# Trying substitutions in a nanobody against a bacterial nucleotidyltransferase

Target, a bacterial nucleotidyltransferase: MAAQPDPRLTRFREELLPIIMRVFAPDRVIAFGSRTRGEALRSSDLDLIVVARSFANVPWVDRQARVQEAIGAPFAMDFLCYTPEEFARKVEEFGVVQTAARTGIVLHPAAA

Starting nanobody (sequential numbering, not an antibody scheme): QVQLQESGGGLVQAGDSLRLSCAASGRTSIINAYGWFRQAPGKEREFVAGIRWNDGSTHYADFVKGRFTISRDNVKNTVYLQMNSLKPEDTAVYYCAADVLNIILAEERYWLYWGQGTQVTVSS

All the structures and outcomes here are model predictions, and none has been checked by experiment.

## Trial 1: R27L and D99S

With R27L and D99S, predicted binding deteriorated versus the starting design, the first template. In CDR1, R27 had hydrogen-bonded to the backbone of target E92 and rested against F94. In CDR3, D99 had formed a salt bridge with target R28. Neither replacement could supply the same chemistry, but the variant could not be placed reliably, and either change might have been responsible.

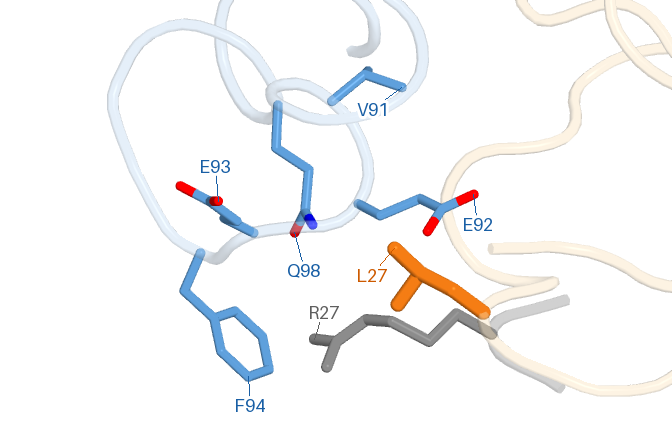
R27L overlaid on the earlier pose near target E92 and F94, with the old side chain gray, the new one orange and target residues blue. These views use one predicted model apiece and draw its polar contacts as dashes; only those that persist from model to model count as bonds in the text.

## Trial 2: I103V and Y110R

What I103V and Y110R did, basically, was reduce predicted binding. Both sat in CDR3, where I103 had touched target V106. Y110 had lain against target D27 and P109, hydrogen-bonding to H108 and, through its own backbone, to R28. No dependable binding mode emerged. Replacing that well-connected ring with a positive charge near target R28 was a plausible cause, though the shorter valine may have contributed.

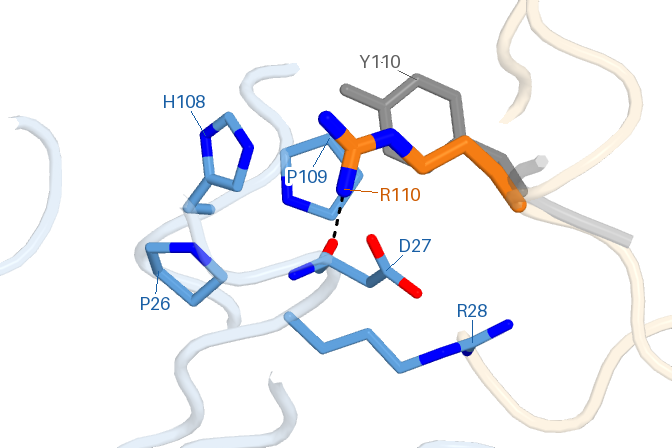
Y110R beside target D27, R28, H108 and P109.

## Trial 3: D99T and V100P

Once D99T and V100P were introduced, the nanobody became a weaker binder in the model, with no clear placement on the target. Threonine removed the charge that paired with target R28. Next door in CDR3, V100 had nestled against target F87, V91 and A101, a hydrophobic patch on the helices. Proline may have bent the loop away from it.

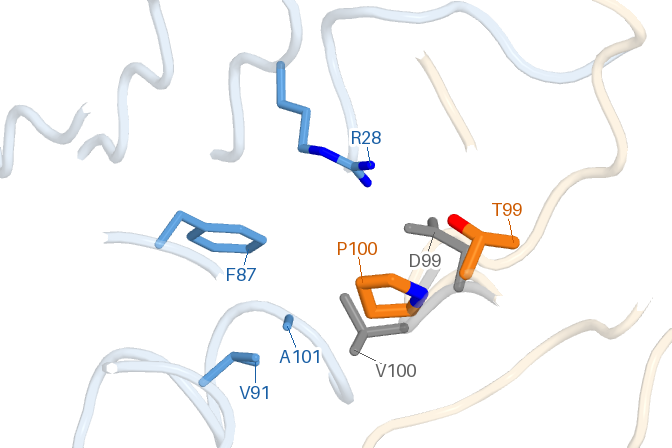
V100P and D99T overlaid on the earlier pose, with target R28, F87, V91 and A101.

## Trial 4: I103L and R109L

I103L and R109L, compared with the template, produced roughly equivalent predicted binding. L103 kept the contact with target V106 and also reached P109 and A111. Binder position 109, also in CDR3, traded its salt bridge with target D27 for simple packing against that residue. Either the effects canceled or neither mattered much. The starting design remained the template.

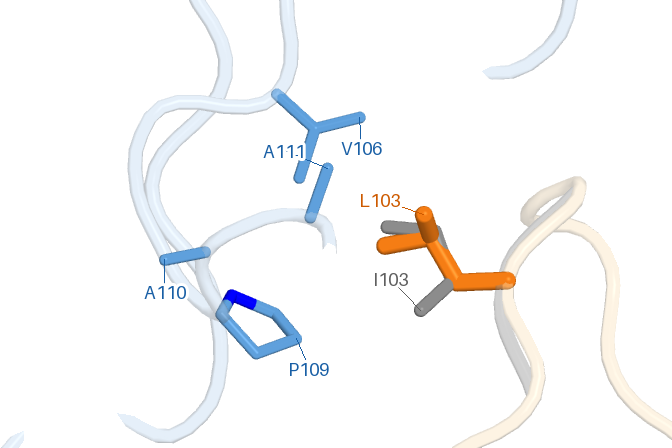
I103L with target V106, P109, A110 and A111.

## Trial 5: N32Q and I104V

The predicted effect of N32Q and I104V on binding was strongly positive. Neither N32 in CDR1 nor I104 in CDR3 had held a steady target contact. Q32, one methylene longer, hydrogen-bonded to the backbone of target A101, while V104 just grazed A112. Binder L112 also picked up target A88. The longer amide's reach was an attractive explanation, although neither change was tried alone. Both went into the template.

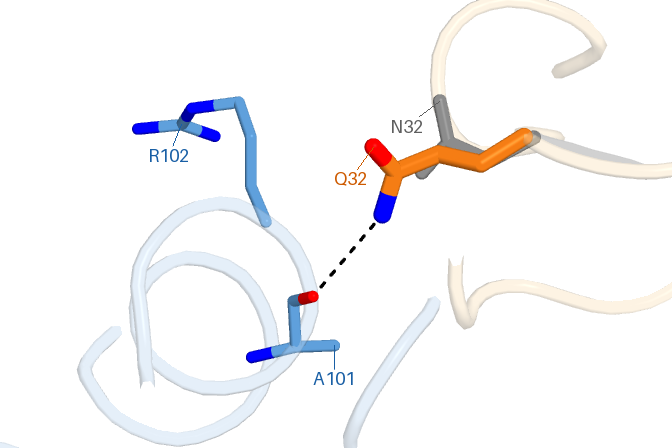
N32Q next to target A101 and R102.

## Trial 6: V100M and L101Q

Put simply, V100M and L101Q were predicted to make this binder stick much less tightly. M100 still touched target F87, V91 and A101. Its CDR3 neighbor L101 had covered target R28, A101 and V106, but Q101 kept only V106. Binder Q32 lost its hydrogen bond, while Y113 gained one to the backbone of target A88. A polar amide probably suited this greasy spot poorly, and the longer methionine may have shifted the fit.

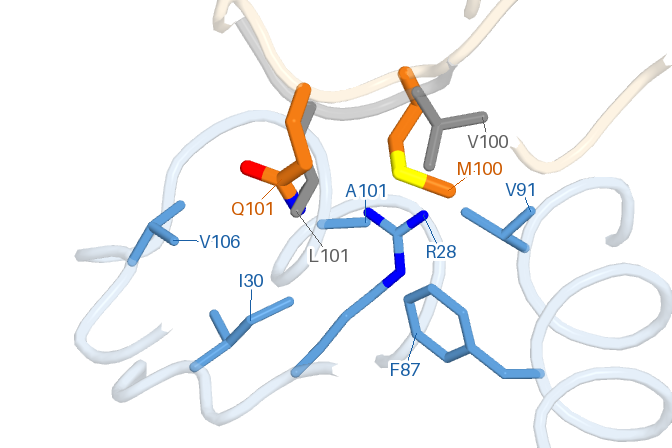
V100M and L101Q among target R28, F87, V91, A101 and V106.

## Trial 7: D99H and Y113I

With D99H and Y113I, predicted binding deteriorated sharply, and the model could not settle on a complex. Histidine lacked the negative charge for target R28. Y113, at the end of CDR3, had both leaned on and hydrogen-bonded to target E92, and isoleucine had no side-chain donor to offer. Two polar anchors were thus removed together.

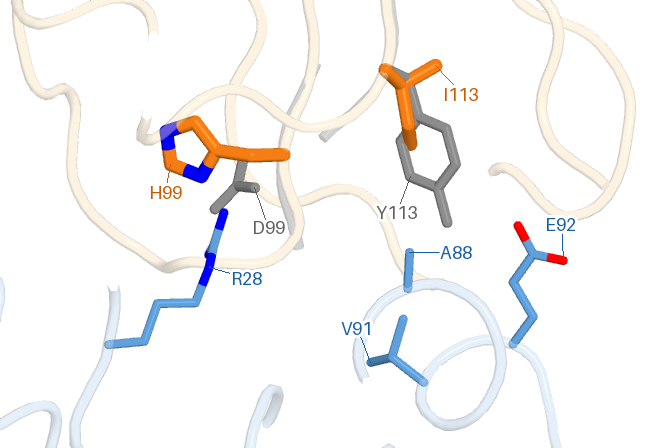
Y113I and D99H overlaid on the earlier pose, near target R28, V91 and E92.

## Trial 8: R52L and L105M

What R52L and L105M did was boost predicted binding. R52 in CDR2 had only brushed target A112, and L52 made no lasting contact. In CDR3, M105 sat on target P109 as leucine had. Nearby, binder L101 gained target I30, and I103 gained A110 while losing V106. The changed residues' own contacts did not explain the gain, so a small resettling of CDR3 may have helped. Both changes were carried forward.

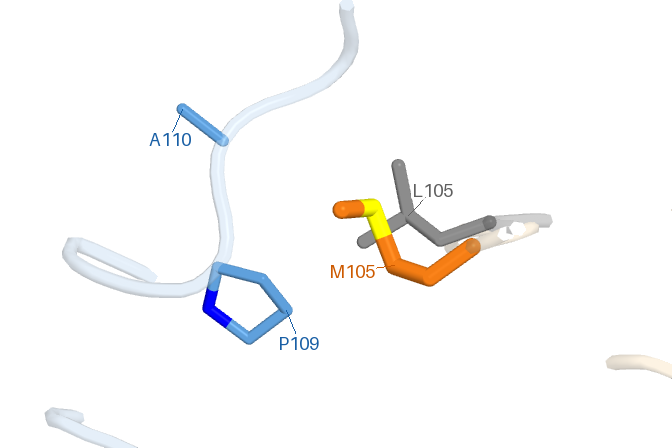
L105M beside target P109 and A110.

## Trial 9: R27L and M105P

Once R27L and M105P were introduced, the nanobody was predicted to bind more tightly. L27 gave up the hydrogen bond and the contact with target F94, and rested against E92 instead. P105 stayed on target P109. Around it, binder V104 formed a backbone-to-backbone hydrogen bond with target A112, framework F47 met that same residue, and I103 regained target V106.

Proline may have held CDR3 in a shape that fitted the target's C-terminal tail. This variant became the template, and its tolerance of L27 made D99S the likelier culprit in trial 1.

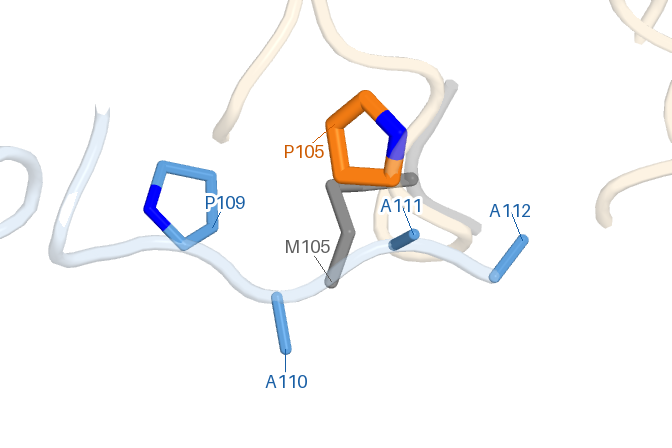
M105P along the target's tail, P109 to A112.

## Trial 10: L101M and I103W

L101M and I103W, compared with the template, produced far looser predicted binding. M101 kept target I30, A101 and V106 but lost R28. W103 retained isoleucine's contacts with target V106, P109, A110 and A111, and added hydrogen bonds to the backbone of P109 and A110. Those additions did not rescue the pair. Perhaps the indole was awkwardly large, or leucine's fit against target R28 mattered more.

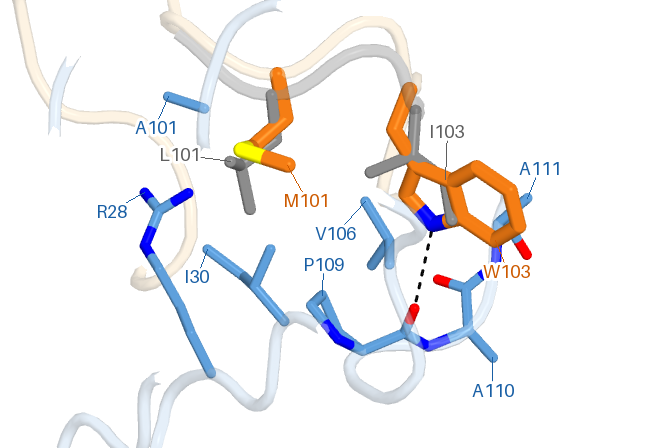
L101M and I103W with target R28, I30, A101, V106 and P109 to A111.

## Trial 11: L27I and L101I

The predicted effect of L27I and L101I was negative. I27 touched target E92 just as leucine had. I101 kept target A101 and V106 and gained P109, but lost R28 and I30. Binder I103 also let go of target A110, while L112 reached F87. Since the swaps preserved size and hydrophobicity, shape was the likely issue, most visibly where the branch moved closer to the backbone at binder position 101.

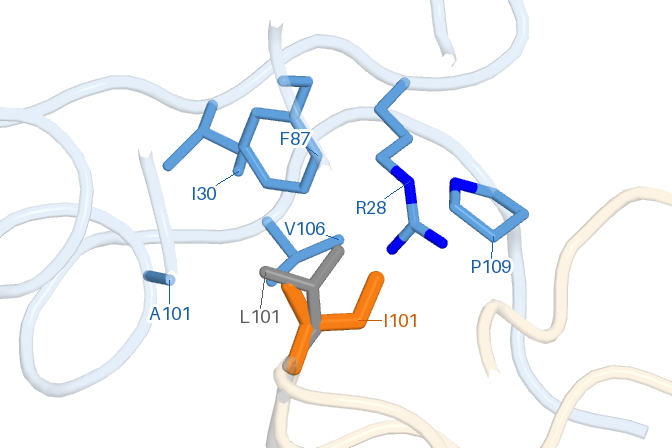
L101I among target R28, I30, A101, V106 and P109.

## Trial 12: D99N and P105G

Put simply, D99N and P105G made the binder stick far less tightly in the prediction, leaving its position uncertain. Asparagine was close to aspartate in shape but could not form the salt bridge with target R28. Glycine removed the ring that lay on target P109 and probably loosened the loop. That second change kept this from being a clean test of charge.

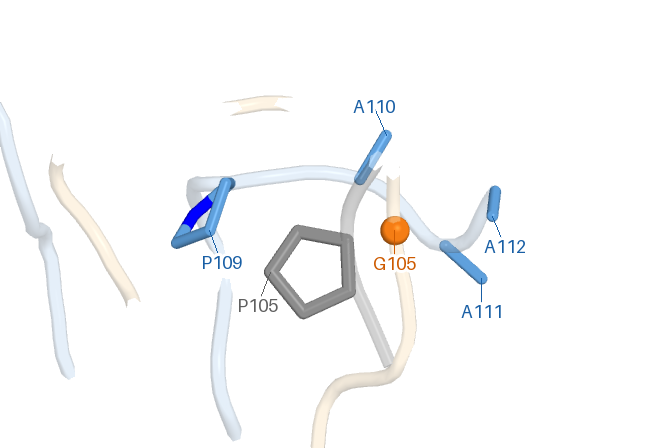
P105G overlaid on the earlier pose, beside target P109 to A112.

## Trial 13: L112K and Y113F

With L112K and Y113F, predicted binding fell steeply, and no trustworthy arrangement was found. L112 in CDR3 had lain against target R28, so lysine would have put like charges side by side. Phenylalanine kept the ring at binder position 113 but dropped the hydroxyl that bonded to target E92. Either could have unsettled this end of the loop.

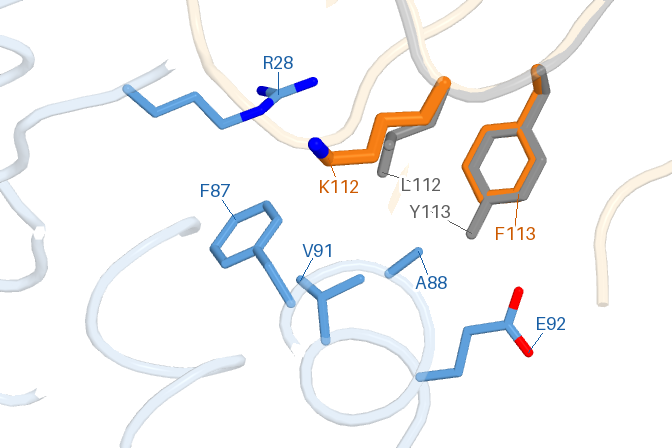
L112K and Y113F overlaid on the earlier pose, near target R28, F87 and E92.

## Trial 14: V100E and P105F

What V100E and P105F did was greatly reduce predicted binding. The model gave no convincing complex, so only the old contacts offered clues. Glutamate would have pressed a charge against hydrophobic target F87 and V91, with acidic E92 nearby. Phenylalanine replaced the compact proline on target P109 with a bulky ring and a freer backbone.

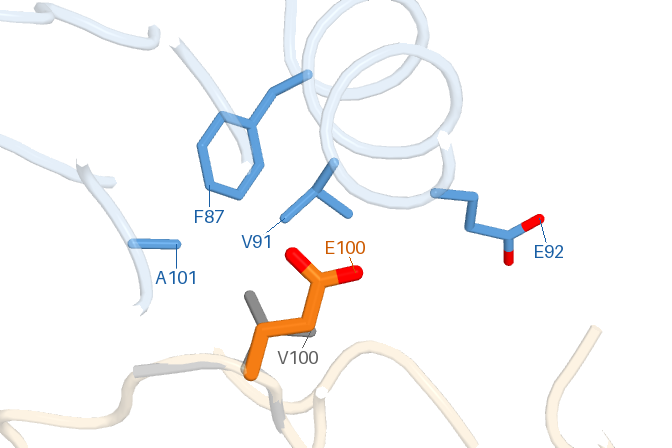
V100E overlaid on the earlier pose, with target F87, V91 and E92.

## Trial 15: I30W and D99Y

Once I30W and D99Y were introduced, the nanobody became a much weaker predicted binder, without a well-defined pose. I30 in CDR1 had fitted against target E92 and Q98, where tryptophan may have been too big. Tyrosine added bulk too and removed the charge facing target R28, a loss shared by the earlier unsuccessful replacements of D99.

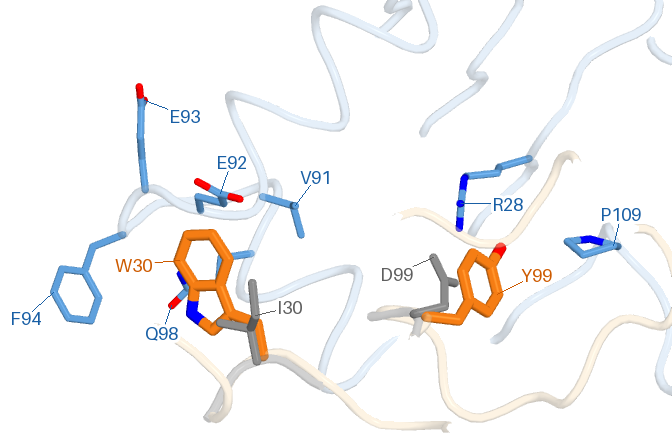
I30W and D99Y overlaid on the earlier pose, near target R28, E92 and Q98.

## Trial 16: V100L and Y113W

V100L and Y113W, compared with the template, produced much looser predicted binding. L100 touched target A101 as well as F87 and V91. W113 kept a hydrogen bond to target E92 and lay against both it and V91. Binder V2, L101 and L112 also gained contacts.

In CDR1, however, I30 lost target E92 and Q98, and Q32 lost its bond to target A101. The larger side chains may have pried that loop away. The Q32 bond had also vanished in trial 6, when position 100 was likewise enlarged.

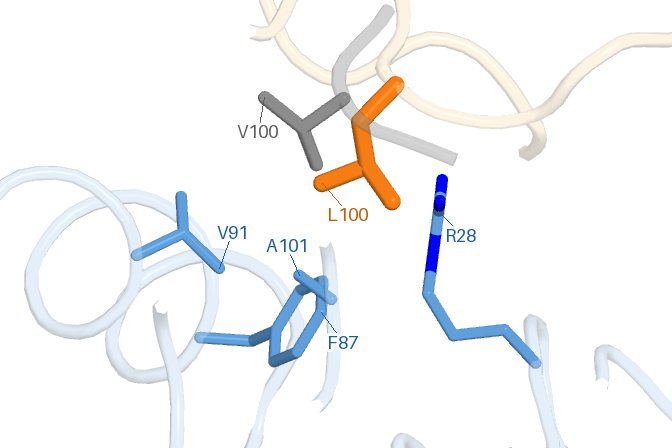
V100L with target F87, V91 and A101.

## Trial 17: I103Q and Y110F

The effect of I103Q and Y110F on modelled binding was negative. Q103 kept target V106 and P109, hydrogen-bonding to the latter's backbone, but lost A110 and A111. Binder F47, V104 and A106 all lost hold of target A112. F110 preserved tyrosine's contacts except the hydrogen bond to target H108. Both the missing hydroxyl and the slacker grip on the tail plausibly contributed.

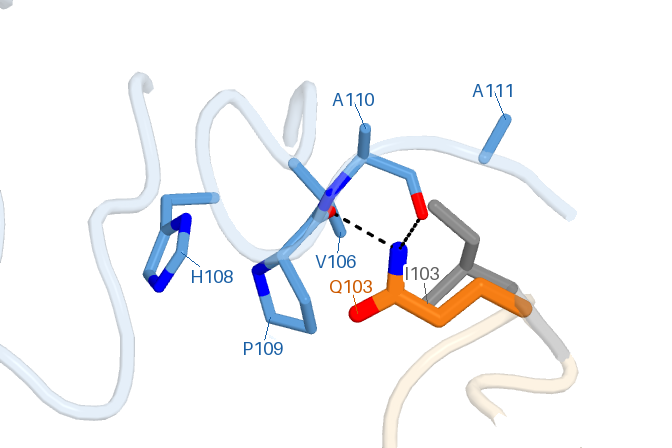
I103Q beside target V106 and P109 to A111.

## Trial 18: L27D and I103Y

Put simply, L27D and I103Y were predicted to make this binder stick much less tightly. D27 hardly met target E92, whose negative charge may have repelled it. Y103 kept isoleucine's contacts and added hydrogen bonds to the backbone of target A110 and A111. As in trial 10, an aromatic here added bonds within a poorer design, though its own effect was not isolated.

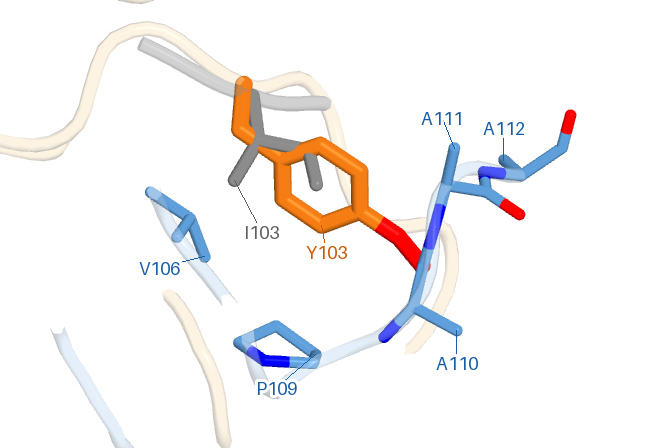
I103Y with target V106 and P109 to A112.

## Trial 19: Y110K and L112Y

With Y110K and L112Y, predicted binding deteriorated versus the template. K110 still touched target D27 and P109 and kept its backbone bond to R28, but lost the hydrogen bond to H108. Y112 hydrogen-bonded to target R28 and spread onto P84, F87 and A88. That wider footprint apparently could not offset the loss of tyrosine at binder position 110, or carried a cost of its own.

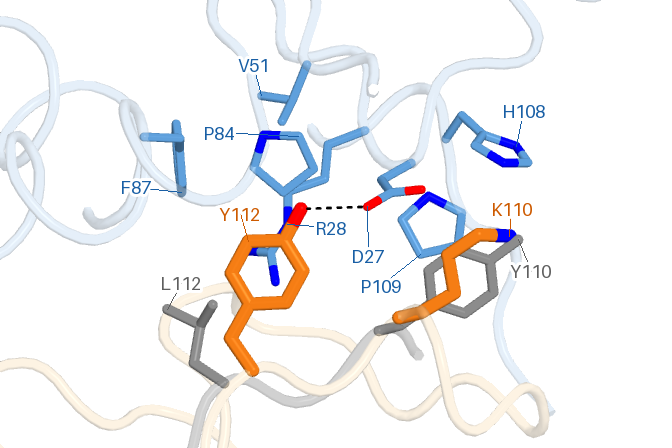
Y110K and L112Y among target D27, R28, P84, F87, H108 and P109.

## The final design and what this target wants

The best design overall came from trial 9. It carried R27L, N32Q, R52L, I104V and L105P, and was predicted to bind far better than the start, with a confidently modelled interface.

Final sequence: QVQLQESGGGLVQAGDSLRLSCAASGLTSIIQAYGWFRQAPGKEREFVAGILWNDGSTHYADFVKGRFTISRDNVKNTVYLQMNSLKPEDTAVYYCAADVLNIVPAEERYWLYWGQGTQVTVSS

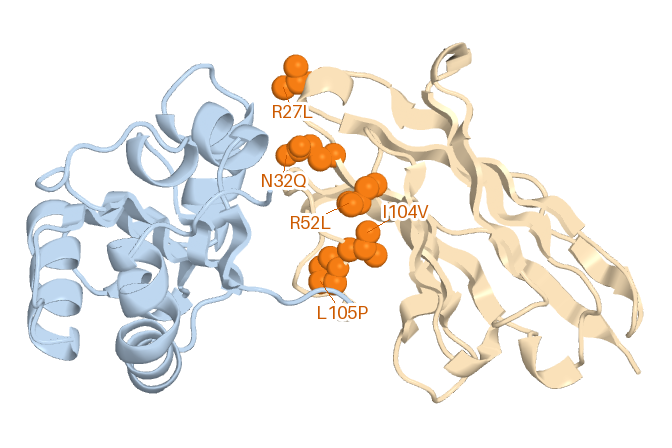
The final complex, with the target pale blue, the binder pale orange and side chains that differ from the start as orange spheres.

Because changes came in pairs, these preferences were inferred from patterns across trials. The predictions favored an interface carried mainly by CDR3, with an aspartate at binder position 99 facing target R28. Every variant that replaced it lost its reliable pose. They also favored tyrosines at binder positions 110 and 113, for target H108 and E92, and leucine at 112 against target R28.

Hydrophobic positions favored a close fit: a small valine at 100 for target F87 and V91, leucine at 101 for target R28, I30, A101 and V106, and isoleucine or possibly leucine at 103. V104 and P105 accompanied the best predicted grip on the target's tail. In CDR1, the favored set was L27 and I30 against target E92, with Q32 reaching the backbone of target A101.

The predictions argued against polar or charged groups at binder positions 100, 101 and 103, extra bulk at 30, 100 and 103, and like charges beside target R28 or E92. Additional contacts alone were a poor guide, since several variants gained them and were still predicted to bind worse.